Engineer: This site on a YcfA family protein from Pseudomonadota poses a mixed chemical problem. Its strands carry arginines beside hydrophobic side chains, and an adjoining loop exposes backbone, histidines and an aspartate. An antibody Fv has to suit both surfaces.

The target is: MYRVYKRYMNSADLIRELKKAGWMEVRSRGSHHIFRHPDHGHSVTVPHPKKGLGKGLVAAIRKQAGLK

The starting Fv is: VH: QVQLQESGPGLVKPSQTLSLTCSFSGFSLTTFLTGVGWIRQPSGKGLEWLAHIYDDDEKFYNPSLKSRLTISKDTSKNQVSLKITSVTAADTAVYFCARLDENKARFDSWGQGTLVTVSS VL: DIQMTQSTSSLSASVGDRVTITCRASQSIYKFLNWYQQKPGKAVKLLIYWANYLQSGVPSRFSGSGSGTDYTLTISSLQQEDFATYFCQQTYSKAYTFGQGTKLEIK

In silico complex, binder last:
């Protein structure tokens, strides 16, 4: 397998998207930043800072956050 | 099945240090976004949050009591401890420990409580 | 430090009644408010988290609402087992403060 195309998102960009959607950072624990939105009934955790997040992790975080 | 049980001295003299232990089962403080908190209730009164500690050892204290409180954990024993120094009659209460689900910021399982009386 | 006020300390009602218990925060808490039930001789029970999410295993006659500084717990048709003391709690700040409690008694 020569090449797997991967798209990485900068953790800062993902956090910016979360904040734009109304998510608030409530605590950080090492590189883990915890966000909450009252209308979603749970927290979302983002590793930060990271220059590139894997596609699977970004998709999971976006799904948890109700993003398309 | 999550279970928590408080143990304490029952009776403490004024000016002494009150030591409490929360022993729990059905969860571990090695689990991400998990904590244990202490809440007390004087007879006939409301609930007062005292402190909580998370799995990453970060600790939070009631600001009005912070100088007298110390919370700690022993993850290998599934125990969380609280110490209250320089006790007075105002510290007479039932003391509860409870699991803190940080993911949803809630105390979702509570012990039955232990009575501590401060009396000479 | 965010203060939580339950202005009614005791409330009388009959089985079958619709009951509303109120809670006010000293500042906006953005729906980060929980409700707990306490009965003598029993462990404290979580009912509602984040204003309106029903905890697993809690009967659907319990509901919560509110925003900003003003929040309510509603019991749509009071049952005998619902006579208890009810506490609100904010979890917006790092100091997880409780209200003073409202005791719900048989009329």
């Amino acid at each position: 397998m020569y090449r797997v195309y991967k798209r990485y998102m900068n953790s800062a960009d993902l956090i910016r998207e979360l904040k734009k959607a109304g998510w608030m950072e409530v605590r950080s624990r090492g590189s883990h930043h915890i966000f909450r939105h009252p209308d979603h009934g749970h927290s979302v955790t983002v590793p930060h800072p990271k220059k590139g997040l894997g596609k699977g992790l970004v998709a999971a975080i976006r799904k948890q956050a109700g993003l398309k | 099945q999550v279970q928590l049980q408080e143990s304490g001295p029952g009776l403490v003299k004024p000016s002494q240090t009150l030591s409490l232990t929360c022993s729990f089962s059905g969860f571990s403080l090695t689990t991400f976004l998990t904590g244990v908190g202490w809440i007390r209730q004087p007879s006939g009164k409301g609930l007062e949050w005292l402190a909580h500690i998370y799995d990453d050892d970060e600790k939070f204290y009631n600001p009005s009591l912070k100088s007298r409180l110390t919370i700690s954990k022993d993850t290998s024993k599934n125990q969380v401890s609280l110490k209250i120094t320089s006790v007075t009659a105002a510290d007479t209460a039932v003391y509860f420990c409870a699991r803190l689900d940080e993911n949803k910021a809630r105390f979702d399982s509570w012990g039955q409580g232990t009575l501590v009386t401060v009396s000479s | 430090d965010i203060q939580m006020t339950q202005s009614t300390s005791s409330l009388s009602a009959s089985v079958g009644d619709r009951v509303t218990i109120t809670c006010r925060a000293s500042q906006s808490i953005y729906k980060f408010l929980n409700w707990y039930q306490q009965k003598p001789g029993k462990a404290v029970k979580l009912l509602i988290y984040w204003a309106n999410y029903l905890q697993s295993g809690v009967p659907s006659r319990f509901s919560g609402s509110g925003s900003g500084t003003d929040y309510t717990l509603t019991i749509s048709s009071l049952q005998q087992e619902d006579f208890a003391t009810y506490f609100c709690q904010q979890t917006y700040s790092k100091a997880y403060t409780f209200g003073q409690g409202t005791k719900l008694e048989i009329k």

Analyst: All structures and binding effects here come from computer predictions, with nothing measured. Numbering is sequential along each chain. At the start, VH surrounds target R27 and R29 with acidic and aromatic residues, while VL covers target M24, R36 and the loop that follows.

Engineer: The first step combines VH F32H, VH D55T and VL Y96H. VH F32 rests on target R29 and T45, D55 forms a salt bridge with that arginine, and VL Y96 grazes target R36. Would these changes disrupt binding?

Analyst: Yes, predicted binding is severely disrupted, and no reliable pose emerges. Removing both packing and charge pairing at target R29 may be responsible, but no change is isolated. The starting design remains the parent sequence.

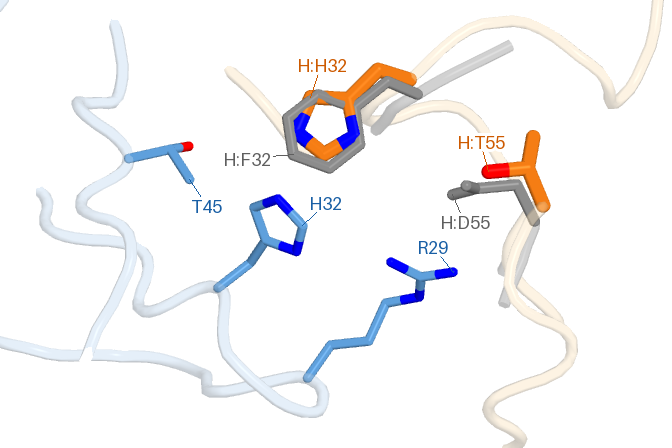
VH F32H and D55T near target R29, H32 and T45, with old side chains gray, new ones orange and target residues blue. These views use one predicted model apiece and draw its polar contacts as dashes; the discussion ignores those that don't recur across predictions.

Engineer: VH N103 hydrogen-bonds to target S43, VL Y53 to the backbone of target D39, H40 and G41, and VL Y96 brushes target R36. What do VH N103S, VL Y53K and VL Y96F do to the strength of the complex?

Analyst: They greatly weaken it in the prediction, leaving the Fv without a convincing placement. Disturbing two holds on the same loop could explain it. The changes are dropped.

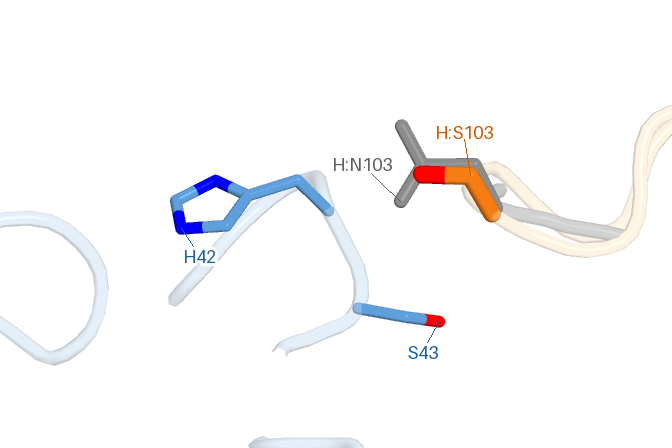
VH N103S beside target H42 and S43.

Engineer: What is the expected affinity change for VH N103D alone, replacing the asparagine that bonds to target S43?

Analyst: None to speak of, so the parent sequence stays. Aspartate preserves those hydrogen bonds and also lies against target H42. Its similar shape probably lets it stand in for asparagine.

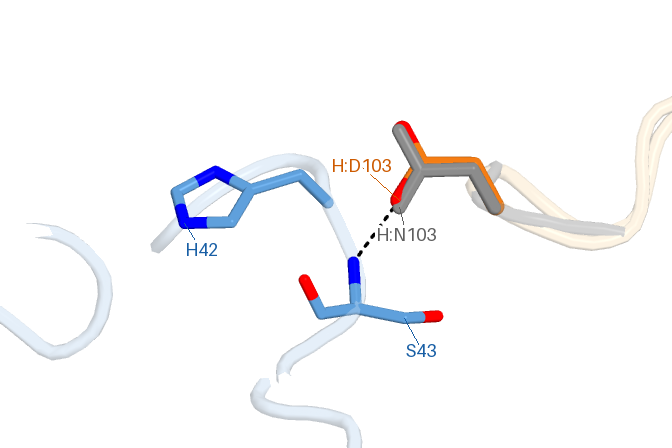
VH N103D beside target H42 and S43.

Engineer: VL Y53 lies on target G41 and bonds to the loop backbone. Is the effect of VL Y53S on affinity positive, negative or null?

Analyst: Negative, by prediction, and the pose becomes uncertain. Serine retains a hydroxyl but probably cannot reach the backbone, and it has no ring to lay against the glycine. Tyrosine stays.

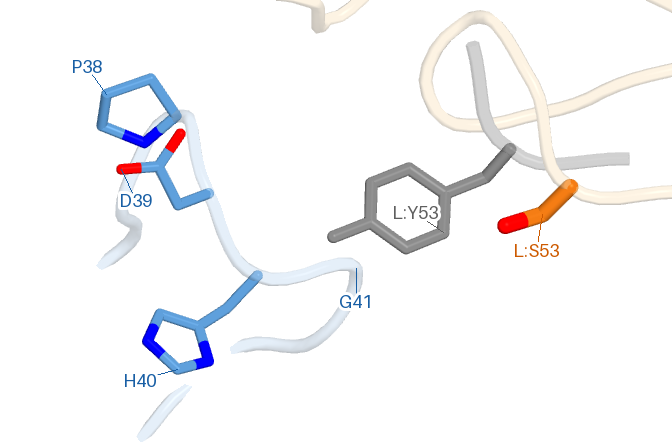
VL Y53S with target P38, D39, H40 and G41.

Engineer: Next come VH F32S, VH N103Q and VL W50S. The phenylalanine contacts target R29 and T45, the asparagine target S43, and the tryptophan target R36, P38, G41 and H42. Does this confer improved recognition?

Analyst: Yes, predicted recognition improves, and this becomes the parent sequence. VL S50 and T91 now hydrogen-bond to target R36. VH Q103 adds a bond to target S43, while VH S32 only skims target R29. VH E102 loses its bond to target R36, and VL F32 its packing on target P38. A smaller residue at VL 50 may let R36 find polar partners, though this step cannot assign credit.

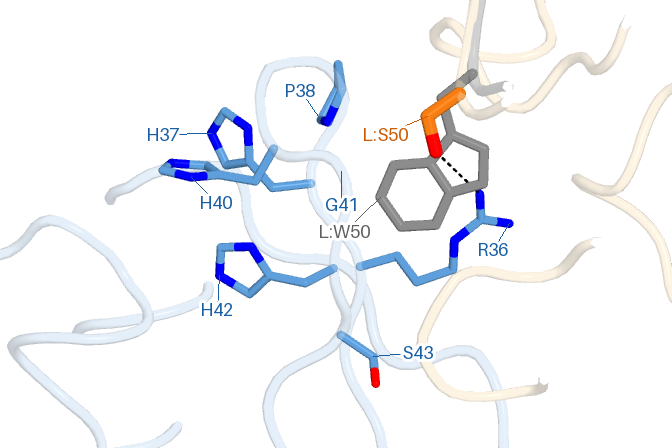
VL W50S amid target R36, H37, P38 and H40 through S43.

Engineer: VL S50W replaces the serine bonded to target R36 with the original tryptophan. Would that disrupt binding?

Analyst: Yes, modelled binding suffers badly, with no dependable pose. Serine stays. In this background, the bulky ring probably interferes with the hydrogen bonding around the arginine.

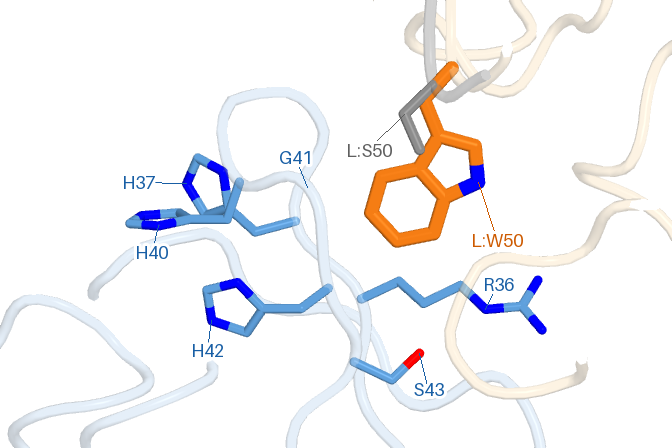
VL S50W with target R36, H37 and H40 through S43.

Engineer: VH L33 sits against target I34, while VL Y53 bonds to the backbone of target D39 and G41 and leans on H40 and G41. What do VH L33R and VL Y53R do to the complex?

Analyst: They are predicted to weaken it sharply and are discarded. No trustworthy pose shows why, but arginine may suit neither a hydrophobic contact nor a surface already rich in positive charge.

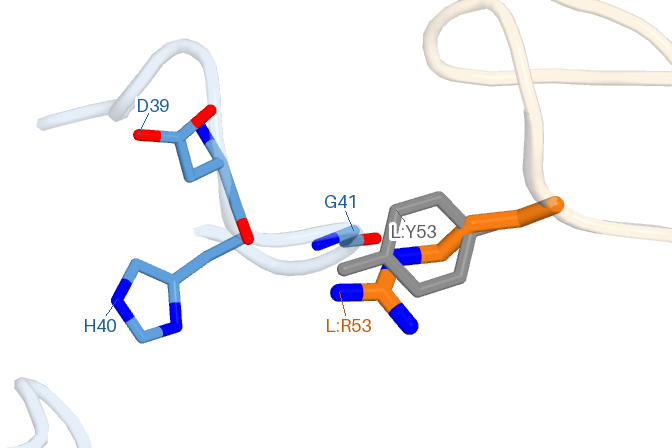
VL Y53R laid onto the earlier design's pose, beside target D39, H40 and G41.

Engineer: VH Q103 bonds to target S43, and VL S50 to target R36. What is the expected affinity change for VH Q103L with VL S50W?

Analyst: A large decrease, without a settled pose, so neither is kept. The tryptophan alone does comparable damage, so this says little about leucine.

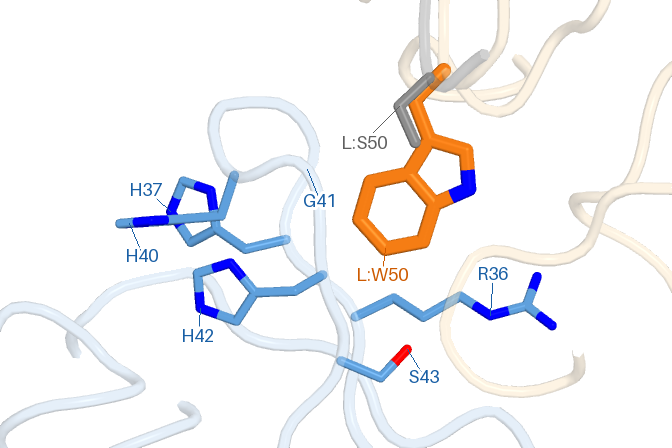
VL S50W near target R36, H37 and H40 through S43.

Engineer: VH S32 skims target R29, VL Y30 rests on target M24, and VL S50 bonds to target R36. Is the effect of VH S32Y, VL Y30K and VL S50W positive, negative or null?

Analyst: Negative for predicted affinity, so the parent sequence holds. VH Y32 packs against target R29, VL K30 just brushes target M24 and P38, and VL W50 regains its original contacts. However, VH Q103 loses a bond to target S43, and VL Y49 and Y53 lose some loop packing. The tryptophan may gain its contacts at its neighbours' expense.

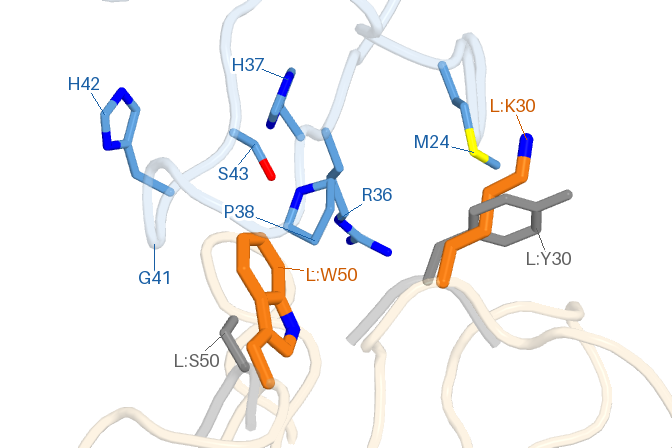
VL S50W and Y30K with target M24, R36 through P38 and G41 through S43.

Engineer: Take just VH S32Y and VL Y30K, replacing the serine near target R29 and the tyrosine on target M24. Does that confer improved recognition?

Analyst: Yes, computed recognition improves, and both enter the parent sequence. VH Y32 lies against target R29 and H32 and hydrogen-bonds to that histidine. VL K30 contacts target M24 and P38, plausibly through its aliphatic stem. Either could supply the gain. The comparison with the previous step does isolate VL 50, again favoring serine.

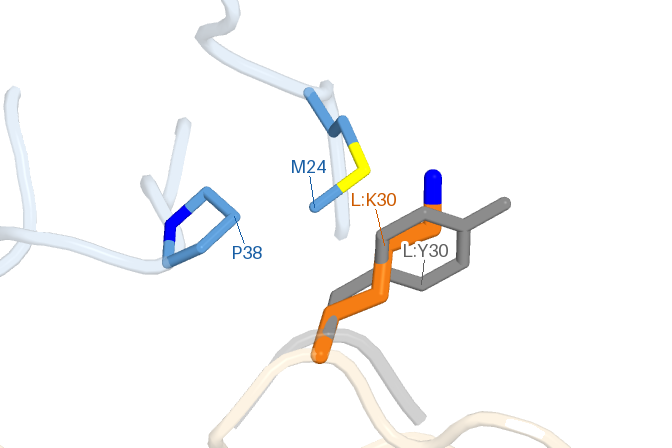
VL Y30K beside target M24 and P38.

Engineer: VH Y32 holds target R29 and H32, VH Y54 lies along target R27, and VL F32 covers target R36 and H37. Is a variant with VH Y32F, VH Y54K and VL F32M going to bind worse?

Analyst: Yes, far worse in the prediction, with no credible pose, and it is set aside. It removes a bonding hydroxyl and two rings and puts lysine near an arginine, any of which might contribute.

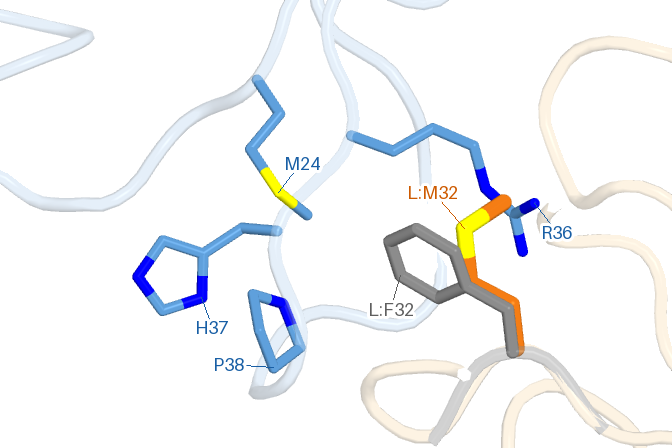
VL F32M laid onto the earlier design's pose, with target M24, R36, H37 and P38.

Engineer: VH Y54 touches target R27, VH Q103 bonds to target S43, and VL K30 meets target M24 and P38. Would VH Y54Q, VH Q103L and VL K30F disrupt binding?

Analyst: Yes, predicted binding falls steeply, so none is kept. VH L103 packs against target H42 and S43 without the hydrogen bonds, while VH Q54 and VL F30 scarcely reach target R27 and P38, respectively. The pose shifts, drawing VH L33 from target I34 to R27 and breaking the bond between VH Y32 and target H32. Several loosened anchors probably let the Fv slide.

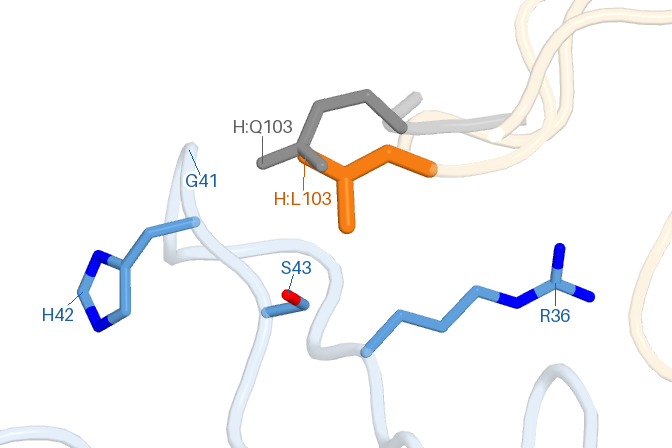
VH Q103L with the old binder laid onto the new pose, near target R36, G41, H42 and S43.

Engineer: VL K94 hydrogen-bonds to the backbone of target V26. What does VL K94E do to the strength of the complex?

Analyst: It weakens the modelled complex, so lysine stays. Glutamate makes only glancing contact with target R27. It cannot donate a hydrogen bond to a backbone carbonyl, which likely matters more than any attraction to the arginine.

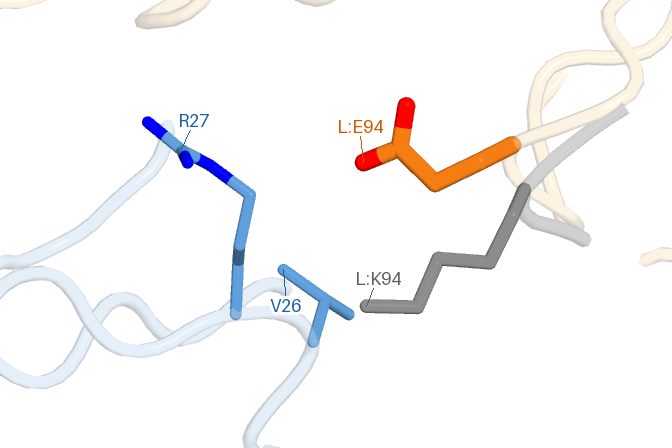
VL K94E beside target V26 and R27.

Engineer: VH Q103 bonds to both the backbone and side chain of target S43. What is the expected affinity change for VH Q103D?

Analyst: An increase, and aspartate joins the parent sequence. The bonds involving backbone persist, while the one between side chains disappears, so the contacts do not explain the gain. Negative charge might suit this basic surface, but aspartate only matches asparagine in the starting background.

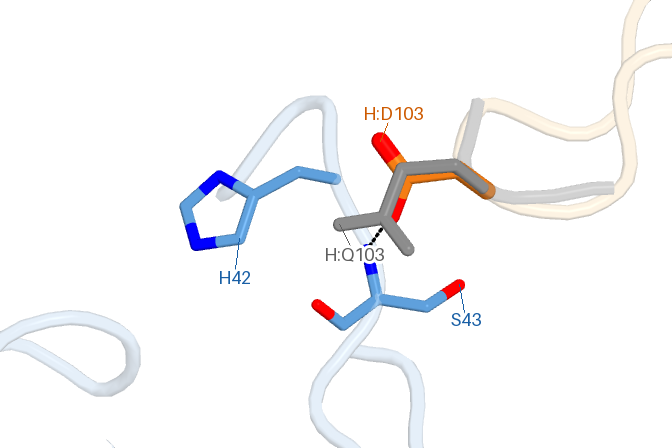
VH Q103D beside target H42 and S43.

Engineer: VL F32 contacts target M24, R36 and H37, the framework residue VL Y49 rests on target G41, and VL Y92 grazes target M24. Do VL F32L, Y49T and Y92R confer improved recognition?

Analyst: No, predicted recognition worsens greatly, and the pose is unresolved. Losing these rings together may strip away too much packing surface. The parent sequence is unchanged.

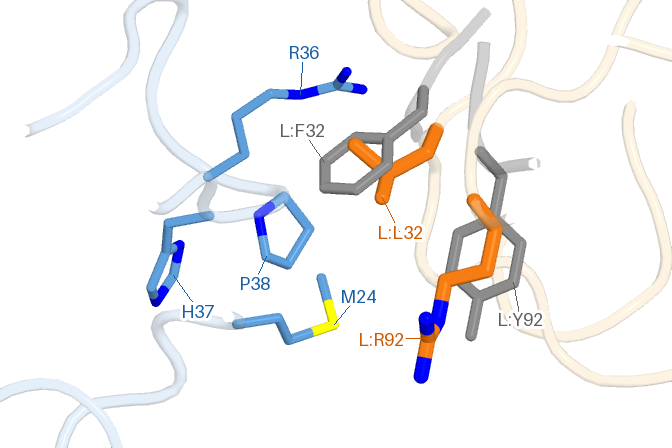
VL F32L and Y92R with target M24, R36, H37 and P38.

Engineer: VH F60 lies against target R27, VH D103 bonds to target S43, and VL F32 spans target M24, R36 and H37. Is a variant with VH F60S, VH D103G and VL F32Q going to bind worse?

Analyst: Yes, it is expected to bind much worse and is dropped. VH S60 has no stable contact, VH G103 keeps only the backbone pairing with target S43, and VL Q32 touches only target M24. VL T91 also loses a bond to target R36. Gains elsewhere, including a bond from VH Y32 to target T45, apparently cannot compensate.

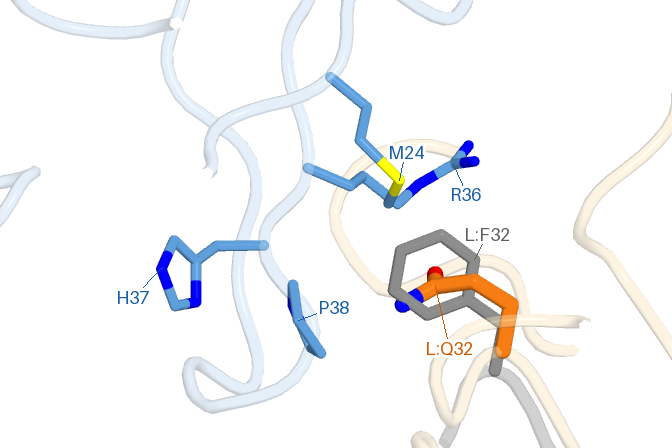
VL F32Q with target M24, R36, H37 and P38.

Engineer: VL F32I alone replaces the ring on target M24, R36 and H37. Is its effect on affinity positive, negative or null?

Analyst: Strongly negative in the prediction, with no reliable placement, so phenylalanine stays. Hydrophobicity alone seems insufficient, since a branched side chain probably cannot reproduce the ring's reach and flat face.

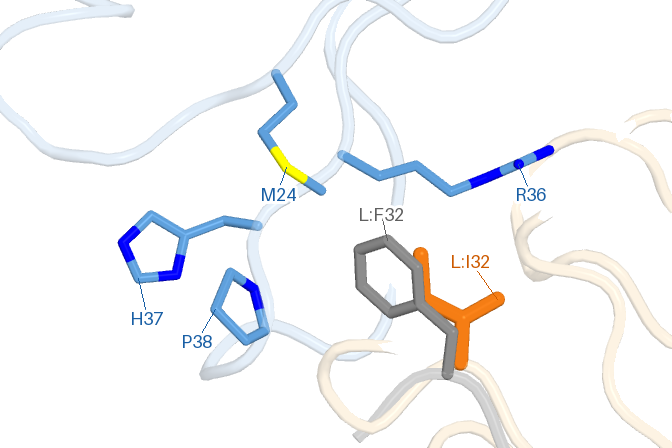
VL F32I with target M24, R36, H37 and P38.

Engineer: VH Y54 flanks target R27, and VL F32 sits on target M24, R36 and H37. Does VH Y54K with VL F32M confer improved recognition?

Analyst: No, computed recognition is far poorer, no clear pose forms, and neither is kept. The pair is thus damaging even with VH Y32 intact. Lost aromatic packing and charge repulsion are both plausible causes.

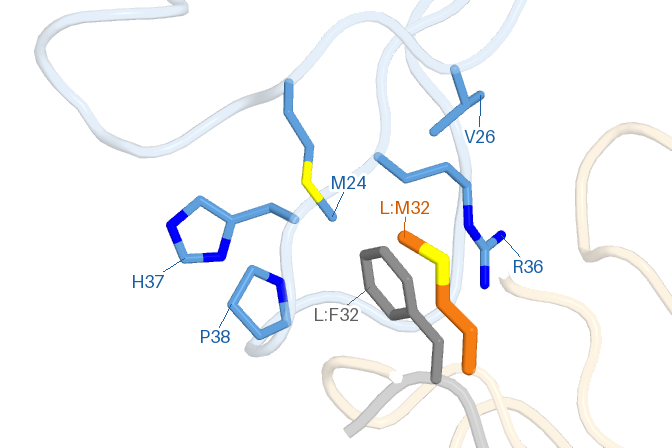
VL F32M with target M24, V26, R36, H37 and P38.

Engineer: Which design comes out best overall?

Analyst: The one carrying VH F32Y and N103D with VL Y30K and W50S. Its predicted binding is far better than the starting design's, though confidence in the interface is moderate.

Its sequence is: VH: QVQLQESGPGLVKPSQTLSLTCSFSGFSLTTYLTGVGWIRQPSGKGLEWLAHIYDDDEKFYNPSLKSRLTISKDTSKNQVSLKITSVTAADTAVYFCARLDEDKARFDSWGQGTLVTVSS VL: DIQMTQSTSSLSASVGDRVTITCRASQSIKKFLNWYQQKPGKAVKLLIYSANYLQSGVPSRFSGSGSGTDYTLTISSLQQEDFATYFCQQTYSKAYTFGQGTKLEIK

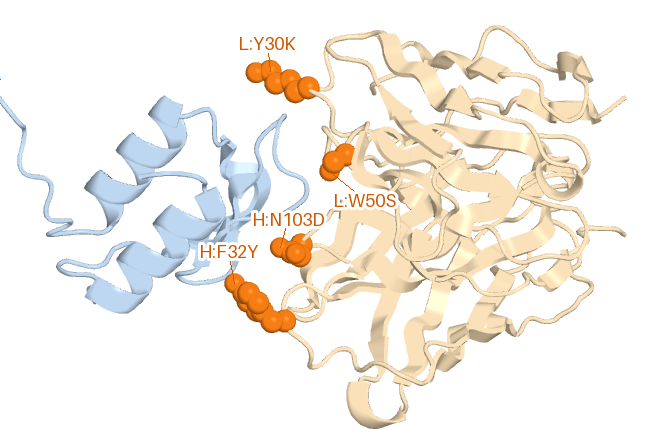
The whole final complex, with the target pale blue, the binder pale orange and side chains that differ from the start as orange spheres.

Engineer: What does this target want from a binder?

Analyst: From single changes, the predictions favor phenylalanine at VL 32 against target M24, R36 and H37, a small polar serine at VL 50 for target R36, tyrosine at VL 53 for the loop backbone, and lysine at VL 94 for the backbone of target V26. At VH 103, they favor a short polar residue such as aspartate facing target S43. VH Y32 and VL K30 are supported as a pair.

The modelled interface also keeps VH L33 on target I34 and surrounds target R27 and R29 with the acids VH D55, D56, E58 and E102 and the rings VH Y54 and F60, though none is tested alone. The predictions argue against removing the rings at VL 32 and 53, restoring tryptophan at VL 50, or reversing the charge at VL 94. Less certainly, they disfavor positive charge at VH 33, VH 54 and VL 53.